Researcher: The target is PqqD from Alphaproteobacteria, a peptide chaperone in pyrroloquinoline quinone biosynthesis. Its site spans several strands, their adjoining loops and a helical face.

Target sequence: MRPEIAAGSVPRLPRHVKLRHDKARDRWLILVPERVLVPDDTAVAVLSRVDGTRSVQEIAEDLAQTYQAPVDVILKDSVALLQDLADKGFLAVTEANHA

Starting 83-residue minibinder: QFFKGEYRLKPFLDENGNPLSADELEKMELLDMRVVLIDENGNEEIYDAKDYEDDEDVMKYFKLNIILYKRRLRRLERRRRRR

In silico complex, binder last:
């Protein structure tokens, strides 16, 4: 399942994908079938805001305010990250992309 | 670009570090197992399942991966018997 991710997409983590903090090693993990991914800080910031209710645009606006950074840069990076996960089957879109 | 690392799950191990067969995985309690993660450079990290007893998400994750790993072992076993 590989949706196209755009600013208006509403991303969610599928049931088989979990972002969680591993206190023993003090790092974040993305738990997927047969693999564990270790995200960088940018990926954690974006993915922690993925909730199935906010669009990528809304997530980027939240991040831009939090980190005092240009929203267009954050949006581009967020779309790229989420598209990469979607291509791997680790991200879903709650509402279909609208034309 | 967005990831510092990626690990694959190695075979599930008993308390003594021995790999579990598909039959043993079916019989053994998850809390008595160890899970091995291997990064792309071959470095291993060992997780004792009992340390995560109260973490529902990790426990579900381990259970899913036991099912997937058991299916792989059964598939490999059938191929070897045909040869």
């Amino acid at each position: 399942m590989r949706p196209e991710i755009a600013a208006g997409s509403v991303p969610r983590l599928p049931r088989h994908v979990k972002l969680r903090h591993d206190k023993a090693r003090d790092r974040w993990l993305i738990l997927v079938p047969e693999r564990v991914l270790v995200p960088d800080d940018t990926a954690v910031a974006v993915l922690s805001r993925v909730d199935g209710t906010r669009s990528v645009q809304e997530i980027a606006e939240d991040l831009a305010q939090t980190y005092q950074a240009p929203v267009d840069v954050i949006l581009k990076d967020s779309v790229a990250l989420l598209q990469d996960l979607a291509d791997k089957g680790f991200l879903a879109v709650t509402e279909a992309n609208h034309a | 670009q967005f990831f510092k690392g990626e690990y694959r799950l190695k075979p599930f191990l008993d308390e003594n570090g021995n790999p579990l067969s598909a039959d043993e995985l079916e019989k053994m309690e998850l809390l008595d197992m160890r899970v091995v993660l291997i990064d792309e450079n071959g470095n291993e990290e060992i997780y004792d399942a009992k340390d995560y007893e109260d973490d529902e998400d990790v426990m579900k994750y381990f259970k899913l991966n036991i099912i997937l790993y058991k299916r792989r072992l059964r598939r490999l076993e059938r191929r070897r018997r045909r040869r």

Modeller: The structures are computed, and every binding outcome is a prediction drawn from them, not a measurement. Each variant mutates the working design, the best binder so far, and is compared with it.

Researcher: Binder Y7 pairs its backbone with target V36 and rests against target V38; binder R72 has no steady partner. What does Y7I+R72N do to complex formation?

Modeller: It is predicted to be disfavoured, and no reliable bound arrangement emerges. Isoleucine may be a poor substitute for a flat ring beside target V38, though the two mutations can't be separated.

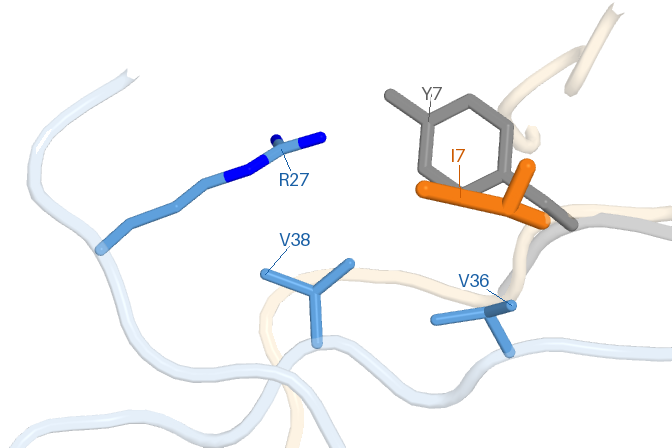
Y7I near target R27, V36 and V38, with the old side chain gray, the new one orange and target residues blue. Each close-up shows one of several predicted models, with close polar atoms joined by dashes; the text counts only contacts that most of the models share.

Researcher: Binder E6, next to Y7 on the first strand, forms a salt bridge with target R35 and touches target L37. Is E6K+Y7R worth synthesizing for tighter binding?

Modeller: No, it is predicted to bind worse, with its placement uncertain. Lysine would face a like charge at target R35, and arginine removes the aromatic ring, so either could contribute.

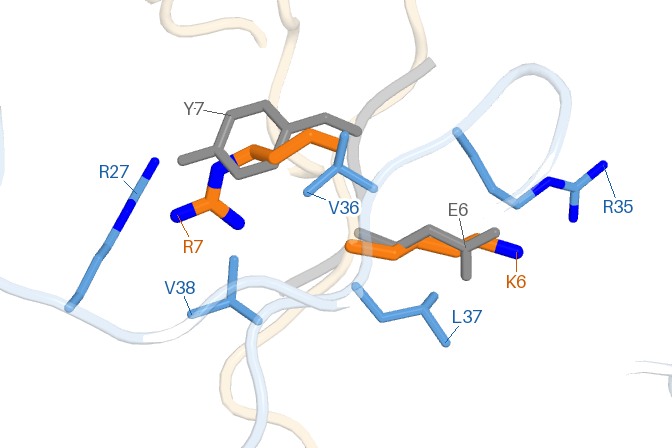
E6K+Y7R with target R27, R35, V36, L37 and V38.

Researcher: Binder G5 makes a backbone hydrogen bond to target V38, and Y47, on the binder's third strand, lies against target R25. Does G5M+Y47R damage binding?

Modeller: It doesn't; predicted binding is about stable, and the working design stays. Methionine keeps the bond and adds packing on target V38. Arginine still touches target R25, but brings positive charge close to it and R27. Packing on target V36 passes from binder L37 to Y7. Gains and costs may cancel.

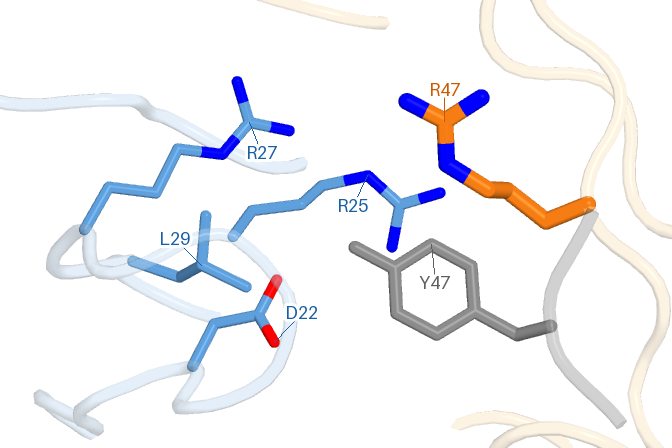
Y47R with target D22, R25, R27 and L29.

Researcher: The binder's own L37, on its second strand, touches target V36, while binder E6 pairs with target R35. Would E6D+L37K lose grip?

Modeller: Yes, its grip is expected to loosen, with no dependable docking. Aspartate keeps the charge but may fall short of target R35, while lysine puts a charge beside a nonpolar valine.

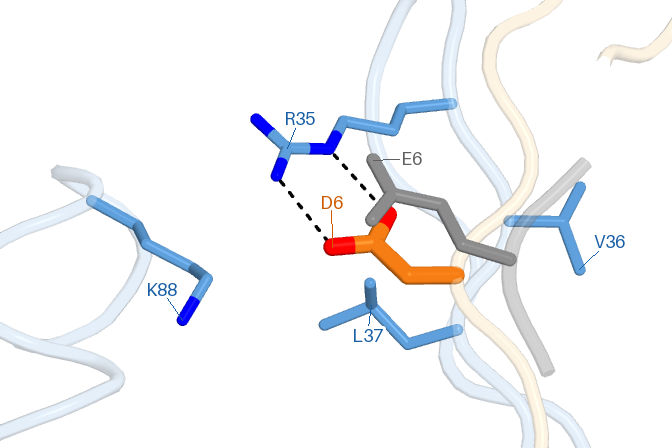
E6D with target R35, V36, L37 and K88.

Researcher: In the binder's loops, F2 bonds to the backbone of target D40 and touches helical A80 and L81, while D55 pairs with target R20. Does F2Y+D55Y raise binding?

Modeller: It doesn't; modelled binding is flat, so neither is kept. Binder Y2 preserves the old contacts, while Y55 loses the salt bridge. Binder D51 picks up target A24 and R25, and binder Y52 reaches target L29, though some packing on target R35 and V36 goes. The new contacts may offset the losses.

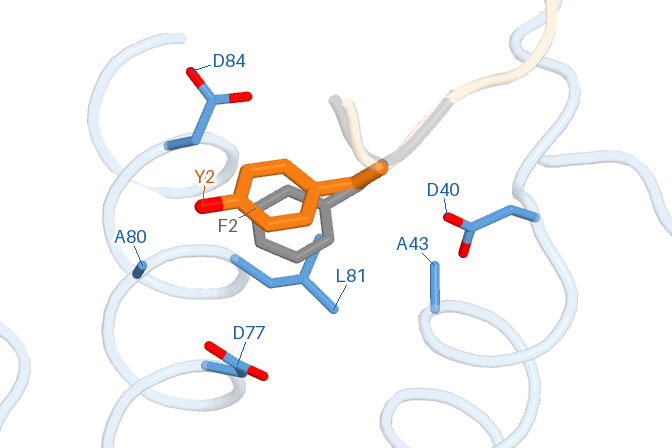
F2Y with target D40, A80, L81 and their neighbours.

Researcher: N65, on the binder's second helix, hydrogen-bonds to the backbone of target E34. How does D55R+N65F, which also changes the partner of target R20, affect complex formation?

Modeller: The prediction disfavours it, and the binder has no trustworthy position. Arginine probably repels target R20, and a phenylalanine side chain cannot supply asparagine's hydrogen bond.

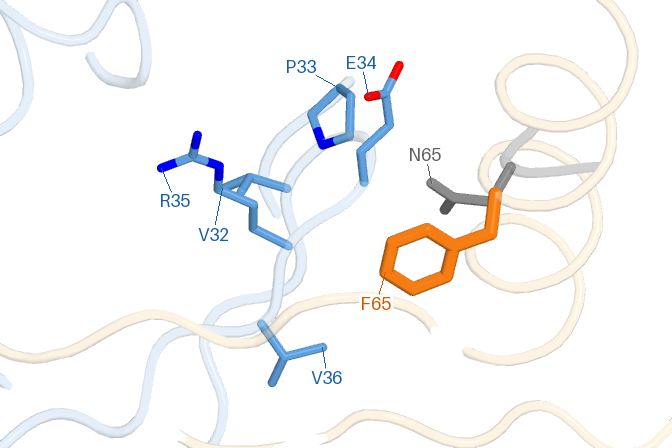
N65F laid onto the earlier design's pose, with target V32 through V36.

Researcher: Binder E45, on the third strand, bridges to target R25 and R27, and binder F2 meets target A80 and L81. Is F2W+E45S worth making?

Modeller: No, weaker binding is predicted, without a clear bound structure. Serine gives up the charge that suits both arginines, and tryptophan may be too bulky where tyrosine fits.

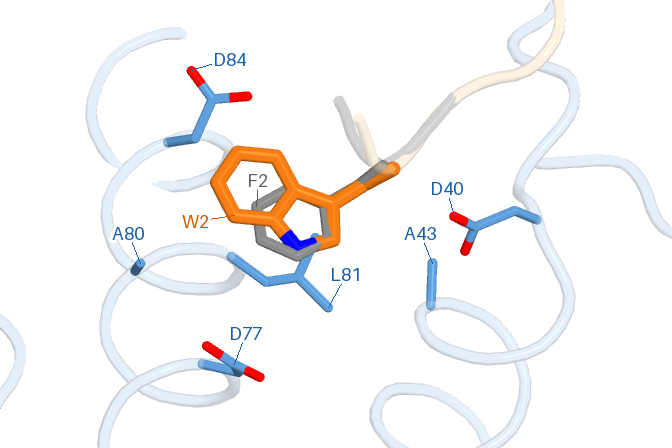
F2W with target D40, A80, L81 and their neighbours.

Researcher: Does L37A+E45K damage binding? Those binder residues touch target V36 and the target R25 and R27 pair, respectively.

Modeller: It does; computed binding suffers, and the contacts become uncertain. Alanine likely loses reach, and lysine would face positive charges. Both replacements of binder E45 point toward an acid there, though neither comes alone.

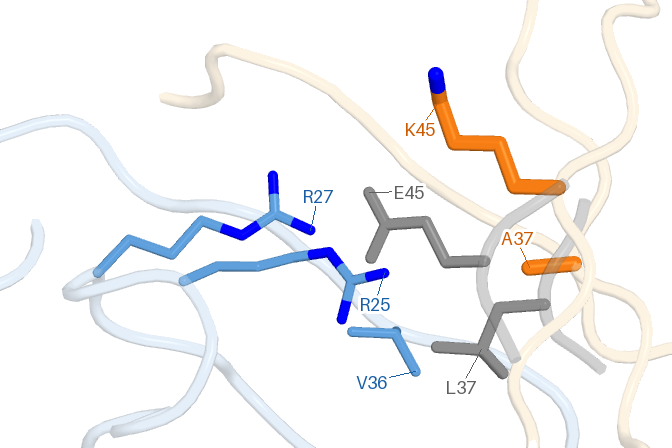
L37A+E45K with target R25, R27 and V36.

Researcher: Binder G5 meets target V38 only through its backbone, and K60, on the binder's second helix, has no lasting contact. Would G5A+K60E lose grip?

Modeller: No, its grip is predicted to tighten, and this becomes the working design. Alanine keeps the backbone bond and sets its methyl against target V38, while glutamate gains a salt bridge with target K18. Alanine may also steady the strand, being less flexible than glycine. Either mutation or both could account for the gain.

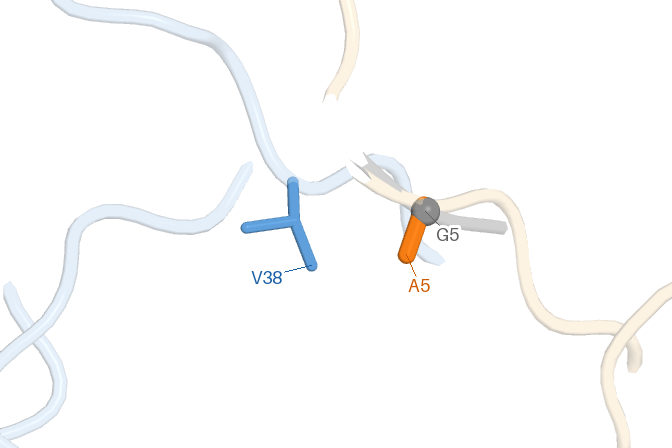
G5A beside target V38.

Researcher: Binder Y61, on the second helix, lies against target L31, V32 and V36 and hydrogen-bonds to the backbone of V32 and R35. Binder F2 touches the target helix. Does F2A+Y61E raise binding?

Modeller: It doesn't; it lowers predicted binding sharply, leaving no credible arrangement. Removing both rings probably strips packing from separate parts of the site, and glutamate brings charge to a nonpolar patch.

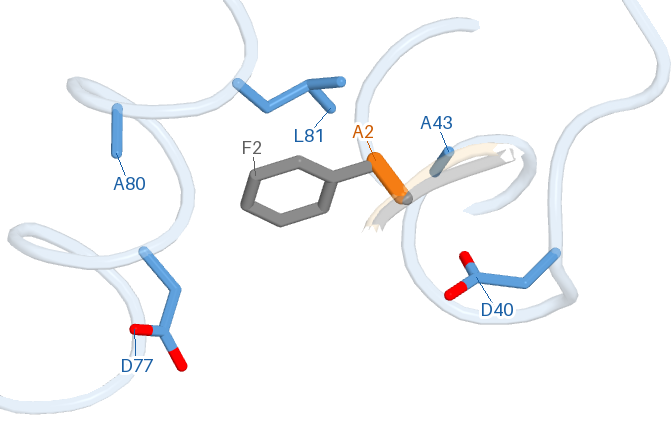
F2A with target D40, A43, D77, A80 and L81.

Researcher: Binder Q1 only grazes target D40, and binder Y61 has the contacts just described. What does Q1N+Y61M do to complex formation?

Modeller: It is predicted to be disfavoured. Asparagine still grazes target D40, but methionine retains only target L31 and neither hydrogen bond. Binder L68 gains target P33, while binder K4 leaves target P39. Losing tyrosine's broad ring and hydroxyl is the likelier cause.

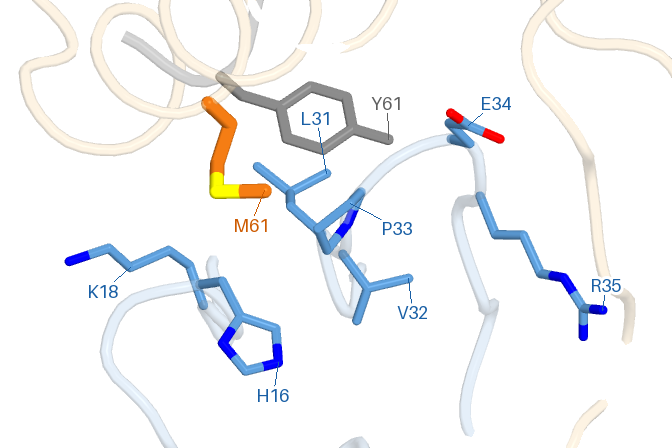
Y61M with target H16, K18 and L31 through R35.

Researcher: Binder A5 bonds to and rests on target V38, while L68, on the second helix, brushes target P33 and E34. Does A5D+L68F damage binding?

Modeller: It does; modelled binding suffers badly, and the binder can't be placed with confidence. Aspartate is a poor strand former and probably mismatches the valine that alanine and methionine both touch. The larger ring at binder position 68 may add crowding.

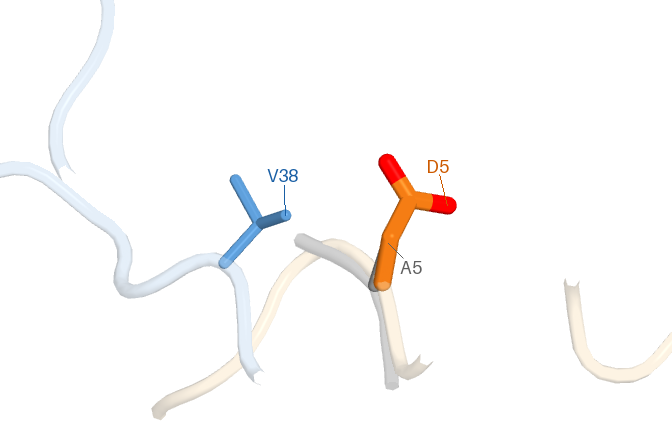
A5D beside target V38.

Researcher: In the working design, binder R72 now forms a salt bridge with target E34, and binder Y7 still meets target V36 and V38. Would Y7D+R72Y lose grip?

Modeller: Yes, its grip is expected to loosen greatly, with no settled docking. Aspartate may weaken both strand pairing and packing on target V38, while tyrosine cannot replace arginine's charge.

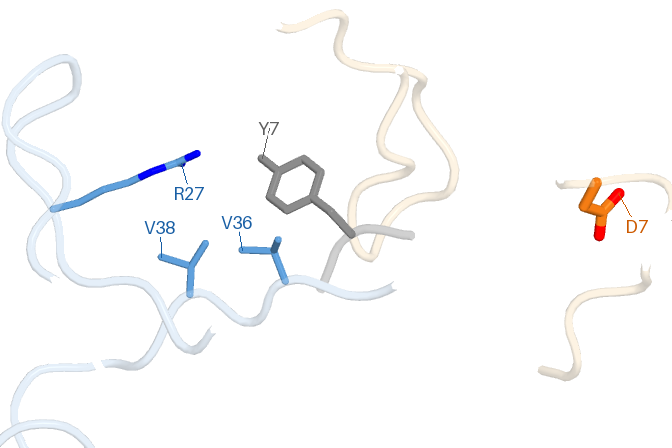
Y7D laid onto the earlier design's pose, with target R27, V36 and V38.

Researcher: Binder F3, just before the first strand, nestles among target I30, L37, V38, P39 and L85. Binder K4 pairs its backbone with target V38 and touches V38, P39 and D40. Does F3N+K4H raise binding?

Modeller: It doesn't; predicted binding falls. Asparagine hydrogen-bonds to target D40 instead, and histidine touches only target L37. Binder F2 leaves target D40 and A80 for I30, L37 and P39, and binder A5 loses its packing. The segment seems to shift so that F2 covers the vacated hydrophobic patch, at a cost to strand pairing.

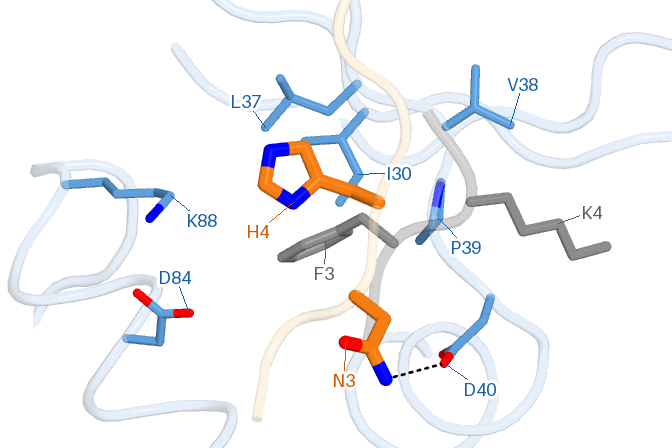
F3N+K4H with target I30, L37, V38, P39 and D40.

Researcher: Binder Y7 pairs with target V36 and touches V38, while binder V35, on the second strand, has no regular target contact. How does Y7F+V35M affect complex formation?

Modeller: It is predicted to be strongly favoured, and both mutations join the working design. Phenylalanine keeps tyrosine's contacts, and methionine stays off the target. Binder E45 adds packing on target R25, while binder K4 and L9 lose theirs on target P39 and R35, respectively. These contacts don't explain so large a gain. Shedding the hydroxyl or improving the binder's internal packing might help, but neither is isolated.

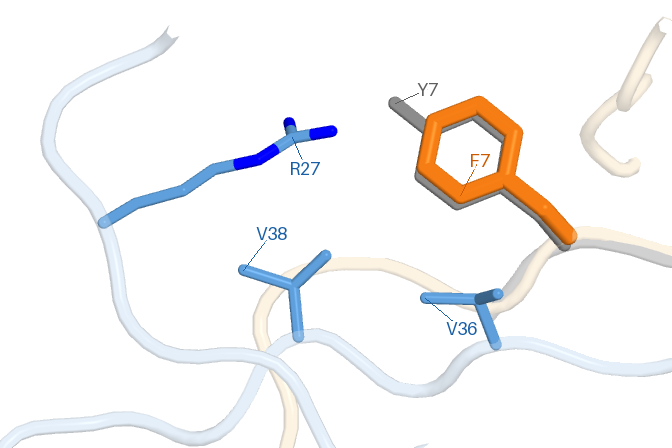
Y7F with target R27, V36 and V38.

Researcher: Neither binder K63, on the second helix, nor the terminal R83 steadily touches the target. What does K63R+R83Q do to complex formation?

Modeller: It is predicted to leave it about unchanged, so the working design stands. Neither new side chain engages the target, which probably explains the indifference.

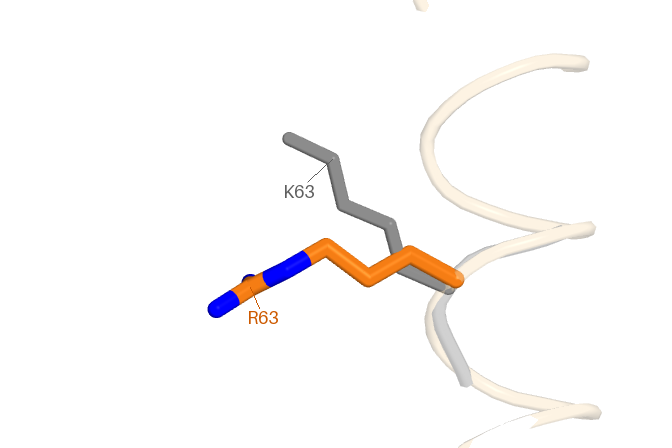
K63R, with no target residue close enough to be drawn.

Researcher: Binder F3 now touches target I30, L37, V38, P39, L81 and L85; binder F62, on the second helix, has no steady target partner. Is F3L+F62L worth synthesizing for tighter binding?

Modeller: No, it is predicted to bind far worse. Binder L3 reaches only target L37 and P39, although binder K4 regains P39. Leucine seems too small for the patch, and F62L may separately disturb the binder's fold.

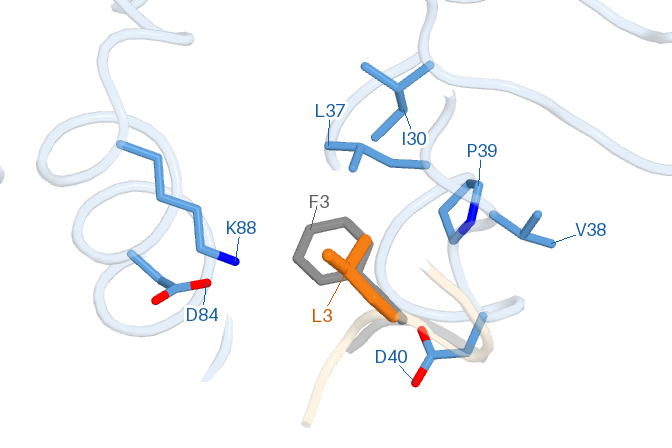
F3L with target I30, L37, V38, P39 and D40.

Researcher: Which design comes out best overall?

Modeller: The one carrying G5A+Y7F+V35M+K60E, predicted to bind far better than the start, with a confidently modelled interface.

Final sequence: QFFKAEFRLKPFLDENGNPLSADELEKMELLDMRMVLIDENGNEEIYDAKDYEDDEDVMEYFKLNIILYKRRLRRLERRRRRR

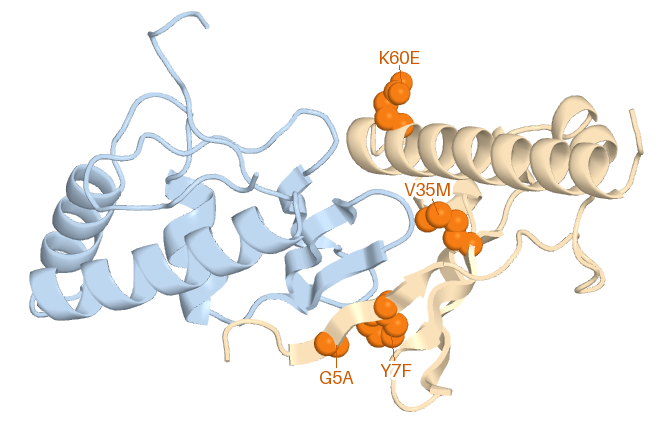
The final complex, with the target pale blue, the binder pale orange and side chains that differ from the start as orange spheres.

Researcher: What does this target want from a binder?

Modeller: The predictions favour backbone pairing along target E34, V36, V38 and D40, supported by nonpolar side chains. On the binder, that means phenylalanine or tyrosine at 2, phenylalanine at 3, alanine at 5 and a ring at 7, best as phenylalanine alongside M35. Binder Y61 adds packing and hydrogen bonds from the helix.

Around that core, they favour acids facing the target's basic residues: binder E6 for target R35, E45 for target R25 and R27, and D55 and D57 near target R20 and K18. Binder E60 arrives with a gain, but its salt bridge is not a steady feature of the final interface.

They disfavour shrinking the binder's rings at 3 and 61, putting charge at 5, 7 or 37, and reversing the acids at 6, 45 or 55. Because the mutations come in pairs, each single-position preference remains an inference.